Our target was a bacterial multi-ubiquitin domain-containing protein. The site lay mostly along its β-strands, with a few loop residues at the margins, and the binder was a 65-residue miniprotein that met it with two helices.

The target sequence: MEHKNDSSKDHGNGHNKVYVIVVNGREKEWNKKEISFKEVVILAFGSYQENNRTCYTVTYTRGNNHKPQGSMVVGDTIRIKHKMIFNVTATDKS

The starting binder: SSSKEKEQIKKQYEQFKKMLKEAKAKLKKLKKNGTKKAKEEAELIEEYIQQLKQQIAKLKKKLSS

In silico complex, binder last:
Amino acid sequence: MEHKNDSSKDHGNGHNKVYVIVVNGREKEWNKKEISFKEVVILAFGSYQENNRTCYTVTYTRGNNHKPQGSMVVGDTIRIKHKMIFNVTATDKS
Amino acid sequence: SSSKEKEQIKKQYEQFKKMLKEAKAKLKKLKKNGTKKAKEEAELIEEYIQQLKQQIAKLKKKLSS
């Protein structure tokens, strides 16, 4: 059975499935194929406020070919692309 | 289209301006570092800066309209 395989292919200098993304000007490593709105906010600020007092915005560039830039809303999950760039803001009403 | 909406846009605009200042300072440090890793990161930060400038310009238009 295998192997660990060959499939990694190796000959391509294959690194594994670690993506590098930028969140608020900081490089982050991400090892999933997708990322959610909440996960992006946590990468940006270290936490996610579950109350109504914080408004988060998430936009990105270097996205997939179909949608190379866009925004995310609560509950969204999008597919990661290597070197994707996220801009995240948090504004508080109180 | 309310004044509350413009106030939120203004807060976001000011946050992007602060992020831009920080990104420019980081880029300067990365260019002084000179390692291959720092050069690669600098390229991403330059693109991040350009996107921040575009977002700032869009928000500035919303605040003046």

Every structure and binding change here was computed, and none was measured. In the starting model, helix 1 ran past the target's T57, T89 and T91, while helix 2 covered its V22, G25, R62, I85 and N87. Each mutant was compared with the parent sequence, the best design up to that point, and only an improvement replaced that parent.

## Mutant 1: Q12N/Y48E

We began with a substitution in each helix. The binder's Q12 had hydrogen-bonded to target T57, and its Y48 had rested against target N24, G25, I85 and N87. The predicted outcome was a large loss. The mutant could not be placed reliably, but trading an aromatic ring for a carboxylate plausibly removed packing and put a charge somewhere poorly solvated.

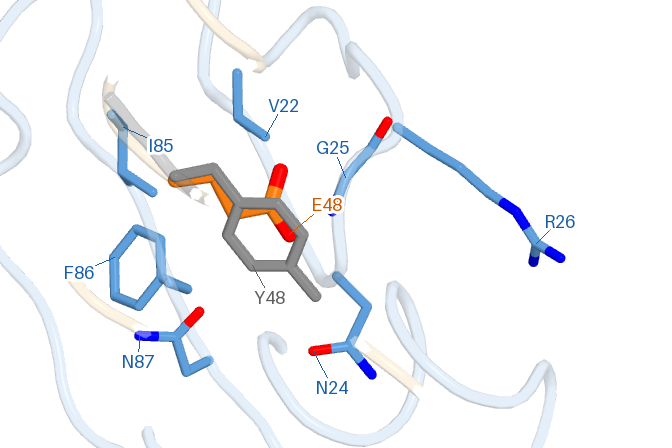
Y48E is laid onto the parent's pose near target N24, G25, I85 and N87, with the old side chain gray, the new one orange and the target blue. The close-ups each come from a single predicted structure, whose polar contacts are dashed; only those that persist from model to model count as bonds in the text.

## Mutant 2: K11R/I45V

The binder's K11 had leaned on target T91, and its I45 on target G25. The computed binding outlook was strongly negative, and no dependable pose emerged. Glycine offers no side chain, so perhaps the shorter valine failed to reach it, though the arginine could also have been responsible.

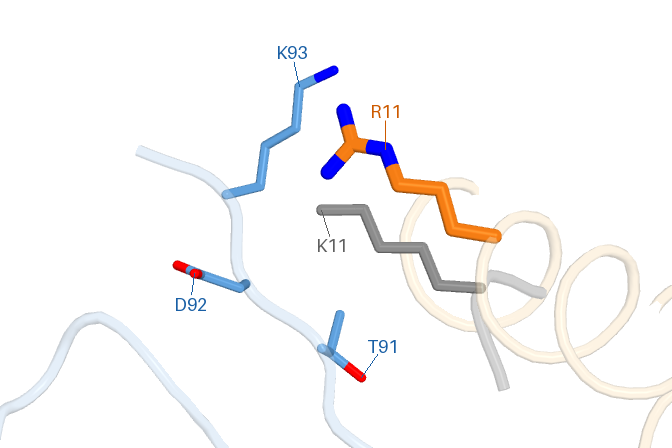
K11R is shown beside target T91, D92 and K93.

## Mutant 3: K11Q/Q51M

This pair replaced K11, next to target T91, and Q51, which had touched target T61. There was reason to expect much stronger binding, and the mutant became the parent sequence.

Q11 kept its contact and added a hydrogen bond to the backbone of target D92. M51 spread across target T59, Y60, T61 and N87, and the binder's Q55 gained a hydrogen bond to that same asparagine. Flexible, nonpolar methionine can mold itself to a strand surface, while glutamine's amide suits exposed backbone. Either or both may have helped.

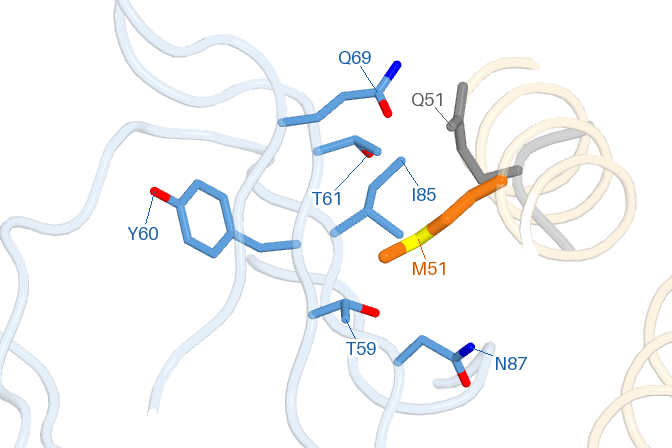
Q51M is shown with target T59, Y60, T61 and N87.

## Mutant 4: E41R/Y48F

On helix 2, E41 had sat against the like-charged target E27, and Y48 against target N24, G25, I85 and N87. As modeled, the pair appeared to impair binding. R41 only grazed E27, while F48 kept the tyrosine's partners. Reversing the charge thus produced no salt bridge, and lost packing at position 41 may have been the cost.

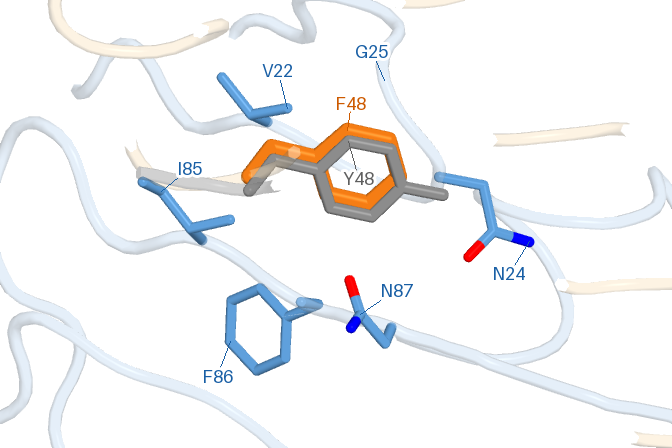
Y48F is shown among target N24, G25, I85 and N87.

## Mutant 5: Q8M/Q55A

Both binder glutamines had made hydrogen bonds, Q8 to target T91 and Q55 to target T59 and N87. Carrying these substitutions, the binder was predicted to interact far more weakly than the parent. It also docked differently, with M8 against the target's own Y48 and A55 just brushing target S71 and V73. The lost hydrogen bonds had probably helped hold the helices in register.

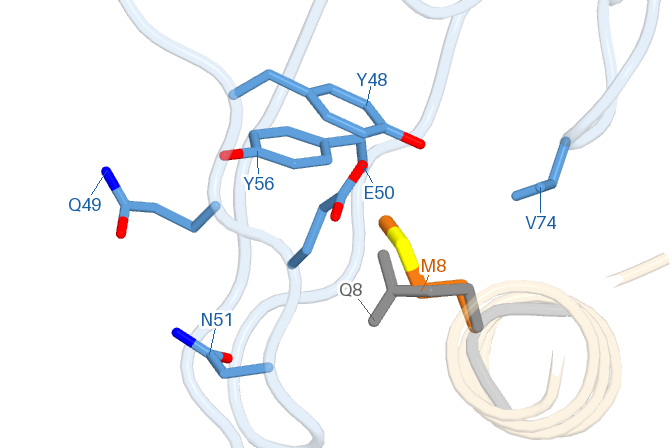
Q8M is shown near target Y48, Y56 and V74, with the parent binder laid onto the mutant's pose.

## Mutant 6: L44V/L52F

The binder's L44 had nestled among target V22, R62, K83 and I85, whereas L52 had scarcely reached target N87. Against the parent, the computed result was a heavy loss, with no trustworthy structure to inspect. Valine may have been too short for its patch, or phenylalanine too bulky for the edge of the interface.

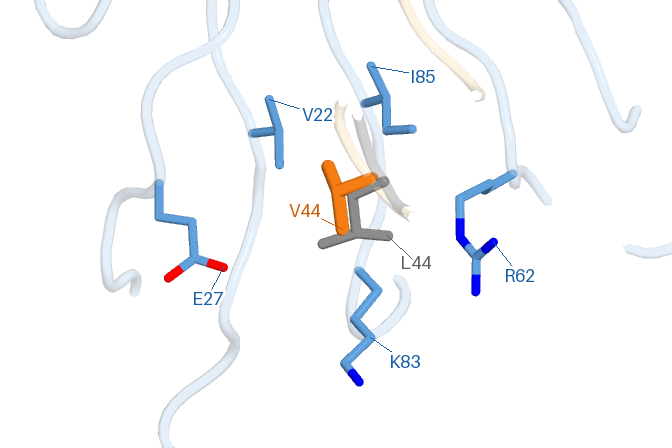
L44V is laid onto the parent's pose beside target V22, R62, K83 and I85.

## Mutant 7: L44G/Y48I

L44 and Y48, a turn apart on helix 2, had covered neighboring patches that shared target I85. The predicted outlook was very poor, and the binding geometry was left uncertain. Glycine removes the side chain and destabilizes helices, and isoleucine lacks a flat ring, so both patches may have suffered.

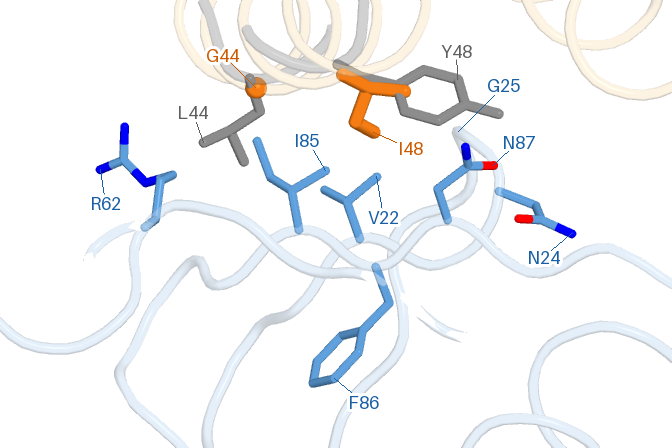
L44G/Y48I is laid onto the parent's pose near target V22, G25, R62, I85 and N87.

## Mutant 8: E47D/Y48F

The binder's E47 had lain against target R62 and I85, forming a salt bridge with the arginine, and Y48 had covered target N24, G25, I85 and N87. Binding was expected to be stronger, and this became the new parent sequence.

D47 kept the salt bridge without the packing, and F48 kept the ring's partners. Because Y48F had also appeared in the weaker mutant 4, the accompanying substitution seemed to matter, but the contacts did not explain the gain.

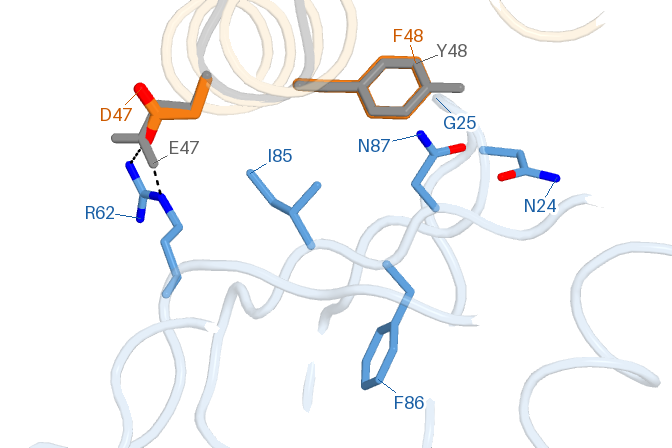
E47D/Y48F is shown with target N24, G25, R62, I85 and N87.

## Mutant 9: Q12K/F16N

Back on helix 1, Q12 had hydrogen-bonded to target T57 and T89 and touched T91, while F16 had rested on target N87 and T89. In the model, the pair appeared to enhance binding, and both substitutions were carried forward.

K12 retained the T57 bond and the T91 contact. N16 formed a hydrogen bond to target N87 as the binder's Q55 gave up its own, and Q8 gained one to the backbone of target D92. Polar side chains plausibly suited this threonine- and asparagine-lined surface.

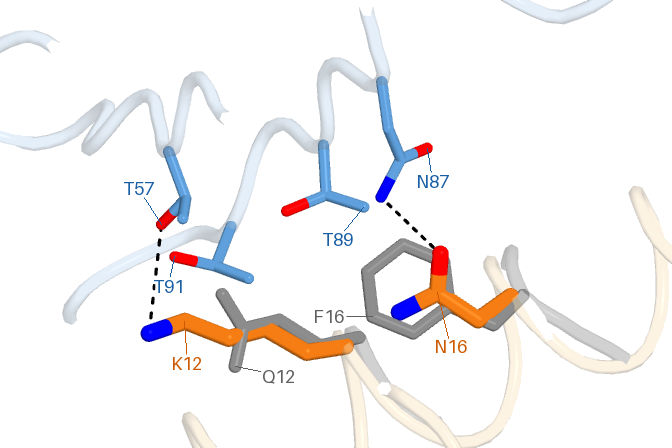
Q12K/F16N is shown facing target T57, N87, T89 and T91.

## Mutant 10: Q8N/L44S

Q8 had bonded to target T91 and the D92 backbone, and L44 had contacted target V22, R62, K83 and I85. With both shortened, the binder formed a weaker predicted interaction. N8 reached only T91, and S44 offered just a hydrogen bond to R62, which apparently could not make up for what the pair had lost.

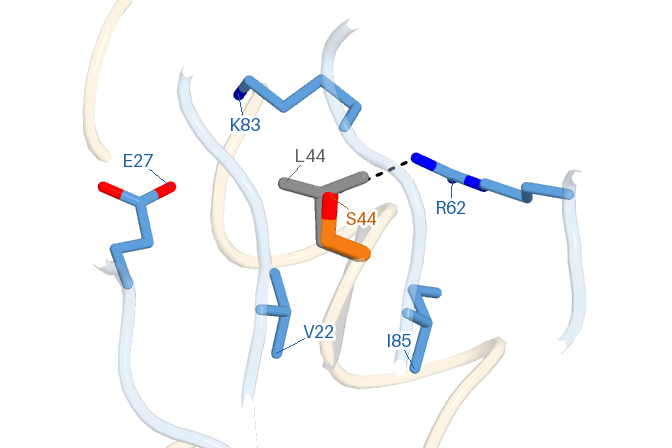
L44S is shown with target V22, R62, K83 and I85.

## Mutant 11: Q11L/L44I

Q11 had touched target T91 and bonded to the D92 backbone, while L44 had occupied the patch around target V22 and R62. Relative to the parent, the predicted outcome was a loss. L11 stayed on T91 without the backbone bond, I44 lost touch with R62, and the binder's K12 met target T57 without hydrogen-bonding. Any of these could have contributed.

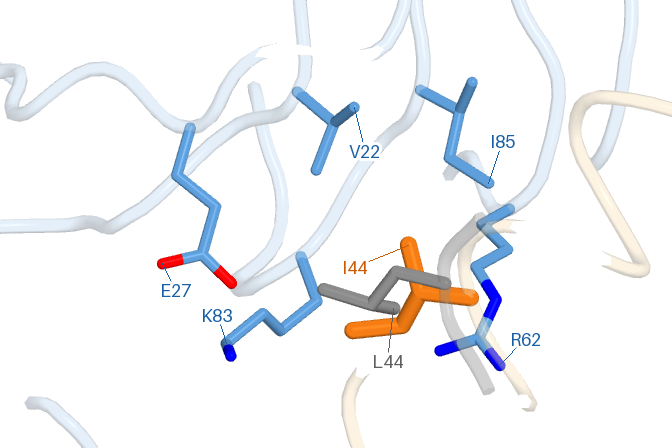
L44I is shown beside target V22, R62, K83 and I85.

## Mutant 12: Q11L/L52M

Here the same substitution of Q11, the partner of target T91 and D92, came with one at L52, on the fringe of target N87. The modeled outlook was negative.

M52 settled against N87, and the binder's Q55 regained its bond there. However, L11 again lacked the backbone bond, and the binder's L44 slipped off target R62 and I85. Two losses sharing Q11L suggested that the amide mattered, without isolating it.

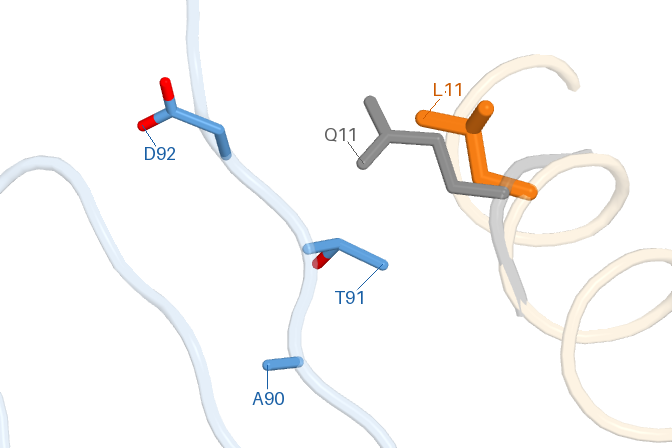
Q11L is shown next to target A90, T91 and D92.

## Mutant 13: L44I/F48Y

L44 had met target V22, R62, K83 and I85, and F48 had met target N24, G25, I85 and N87. There was reason to expect neither stronger nor weaker binding, so the parent stayed. Both replacements kept those partners, and the tyrosine added a hydrogen bond to N87. These positions seemed to accept close relatives of similar size.

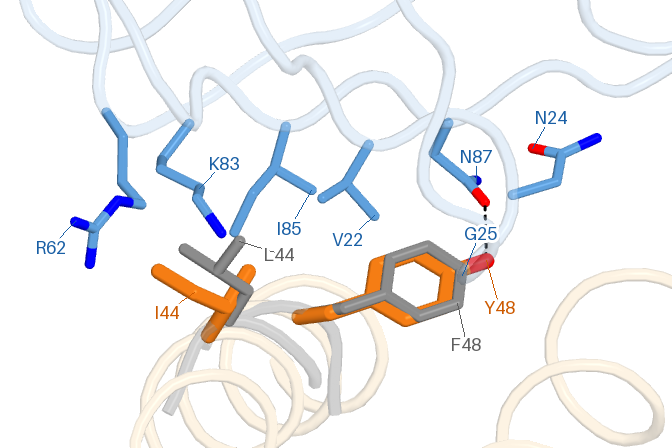
L44I/F48Y is shown among target V22, N24, R62, I85 and N87.

## Mutant 14: K4Y/K26E

The binder's K4 had made no lasting contact, while K26 had hydrogen-bonded to the backbone of target G25. As modeled, the pair left binding essentially unaffected and was not kept. Y4 found target K93, but E26 had no steady partner. A gain may have offset a loss, or neither contact counted for much.

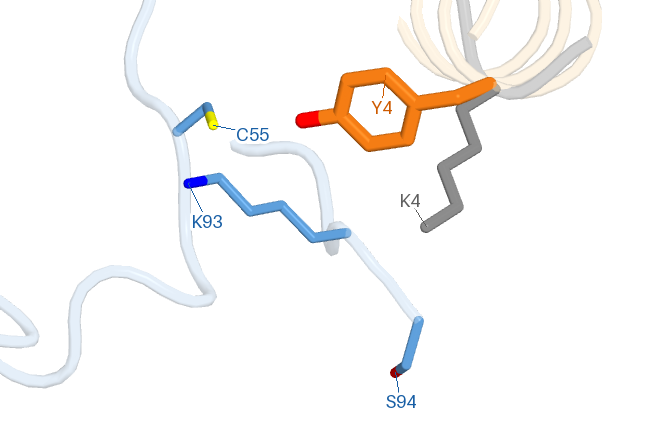
K4Y is shown near target C55, K93 and S94.

## Mutant 15: F48L/M51Q

F48 had spanned target N24, G25, I85 and N87, and M51 had lain over target T59, Y60 and N87. With this pair, the binder's computed interaction was far weaker than the parent's. L48 touched only I85, and Q51 only target T61. Shrinking both footprints probably stripped helix 2 of much of its grip.

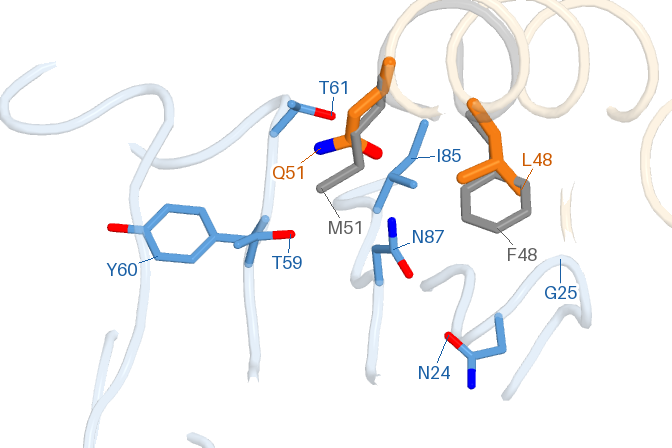
F48L/M51Q is shown with target N24, G25, T59, T61, I85 and N87.

## Mutant 16: Q8E/D47S

Q8 had bonded to target T91 and the D92 backbone, and D47 had paired with target R62. The predicted result was a large loss, with no credible placement of the binder. Serine cannot form a salt bridge, and glutamate may have been repelled by D92, so electrostatics could have worsened on both helices.

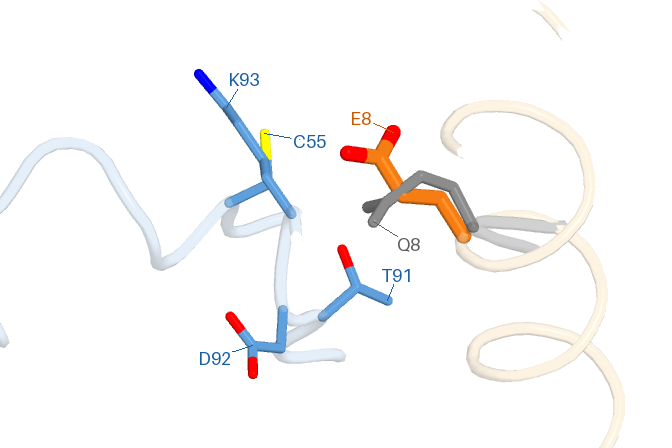
Q8E is laid onto the parent's pose near target T91, D92 and K93.

## Mutant 17: M19F/M51H

Of these two binder methionines, M19 had touched target N24, and M51 target T59, Y60 and N87. The predicted outlook was neutral, and the parent was retained. F19 stayed on N24, while H51 lay along target T59, Y60 and T61 and hydrogen-bonded to T59. Histidine seemed a workable alternative, perhaps because it covered similar ground.

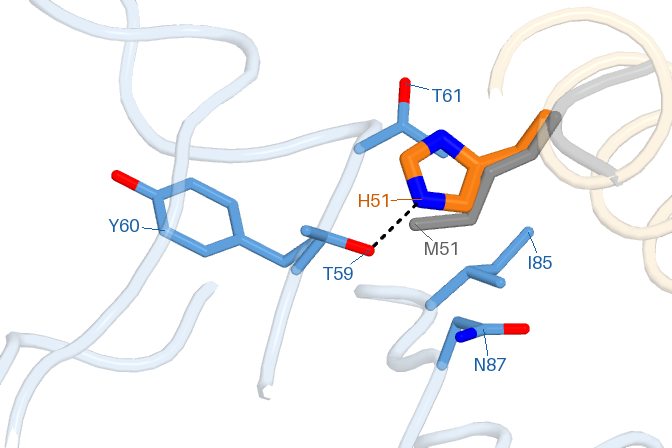
M51H is shown beside target T59, Y60 and T61.

## Mutant 18: Q11K/Q15S

Both glutamines had bonded to the target's backbone, Q11 at D92 and Q15 at A90, while resting on its T91 and T89, respectively. Binding was expected to weaken. K11 formed a salt bridge with D92, but S15 hardly reached T89, and both backbone bonds disappeared. The new charge pair was apparently insufficient compensation.

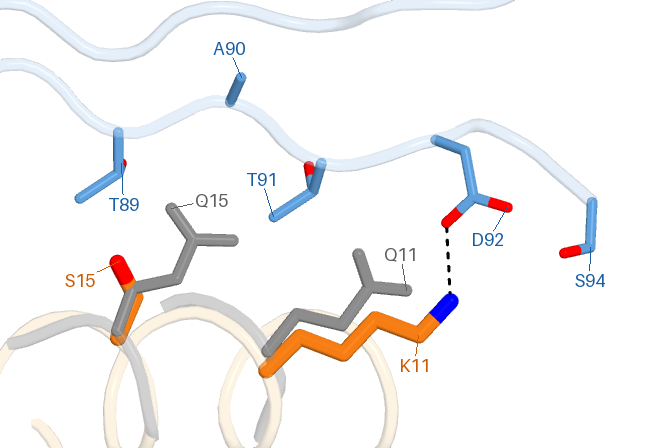
Q11K/Q15S is shown along target T89, A90, T91 and D92.

## Mutant 19: M51Y/Q55R

M51 had covered target T59, Y60 and N87, and Q55 had hydrogen-bonded to that threonine. In the model, the pair appeared to impair binding severely. No reliable complex was obtained, so crowding of the strand by two larger side chains remained only a possible explanation.

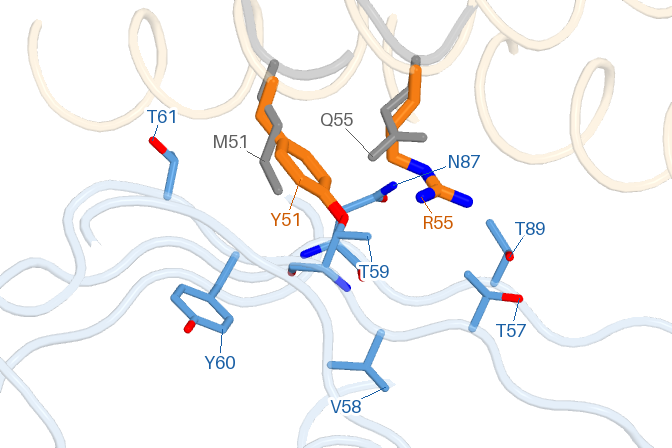
M51Y/Q55R is laid onto the parent's pose near target T59, Y60, T61 and N87.

## What the predictions favored

The best design was mutant 9, which carried K11Q/Q12K/F16N/E47D/Y48F/Q51M. Its interface was modeled with confidence, and it was predicted to bind far better than the starting binder.

Its sequence: SSSKEKEQIKQKYEQNKKMLKEAKAKLKKLKKNGTKKAKEEAELIEDFIQMLKQQIAKLKKKLSS

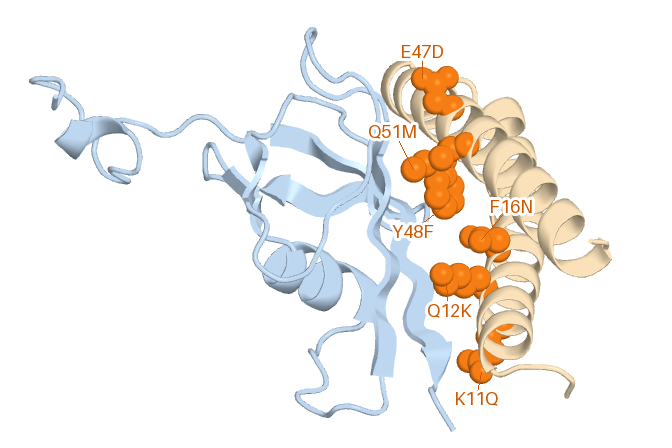
The whole complex is shown with the target pale blue, the binder pale orange and the side chains that differ from the start as orange spheres.

So what did this target want? Since substitutions came in pairs, the lessons for single positions remained inferences. On the binder's helix 2, the predictions favored broad packing: leucine or possibly isoleucine at 44 against target V22 and I85, an aromatic ring at 48 over target N24, G25, I85 and N87, and methionine or histidine at 51 along target T59 and Y60. Beside these, they favored an acidic residue at 47 facing target R62.

Elsewhere they favored hydrogen bonds, with glutamines at binder positions 8, 11 and 15 reaching the target's backbone at A90 and D92. Lysine at 12, asparagine at 16 and glutamine at 55 engaged target T57, N87 and T59, respectively.

The predictions went against designs that shrank position 44, lost the ring at 48, replaced those glutamines, or enlarged 51 and 55 together. Overall, they preferred a binder with one helix packed closely against the strands and the other held by polar side chains long enough to reach the backbone.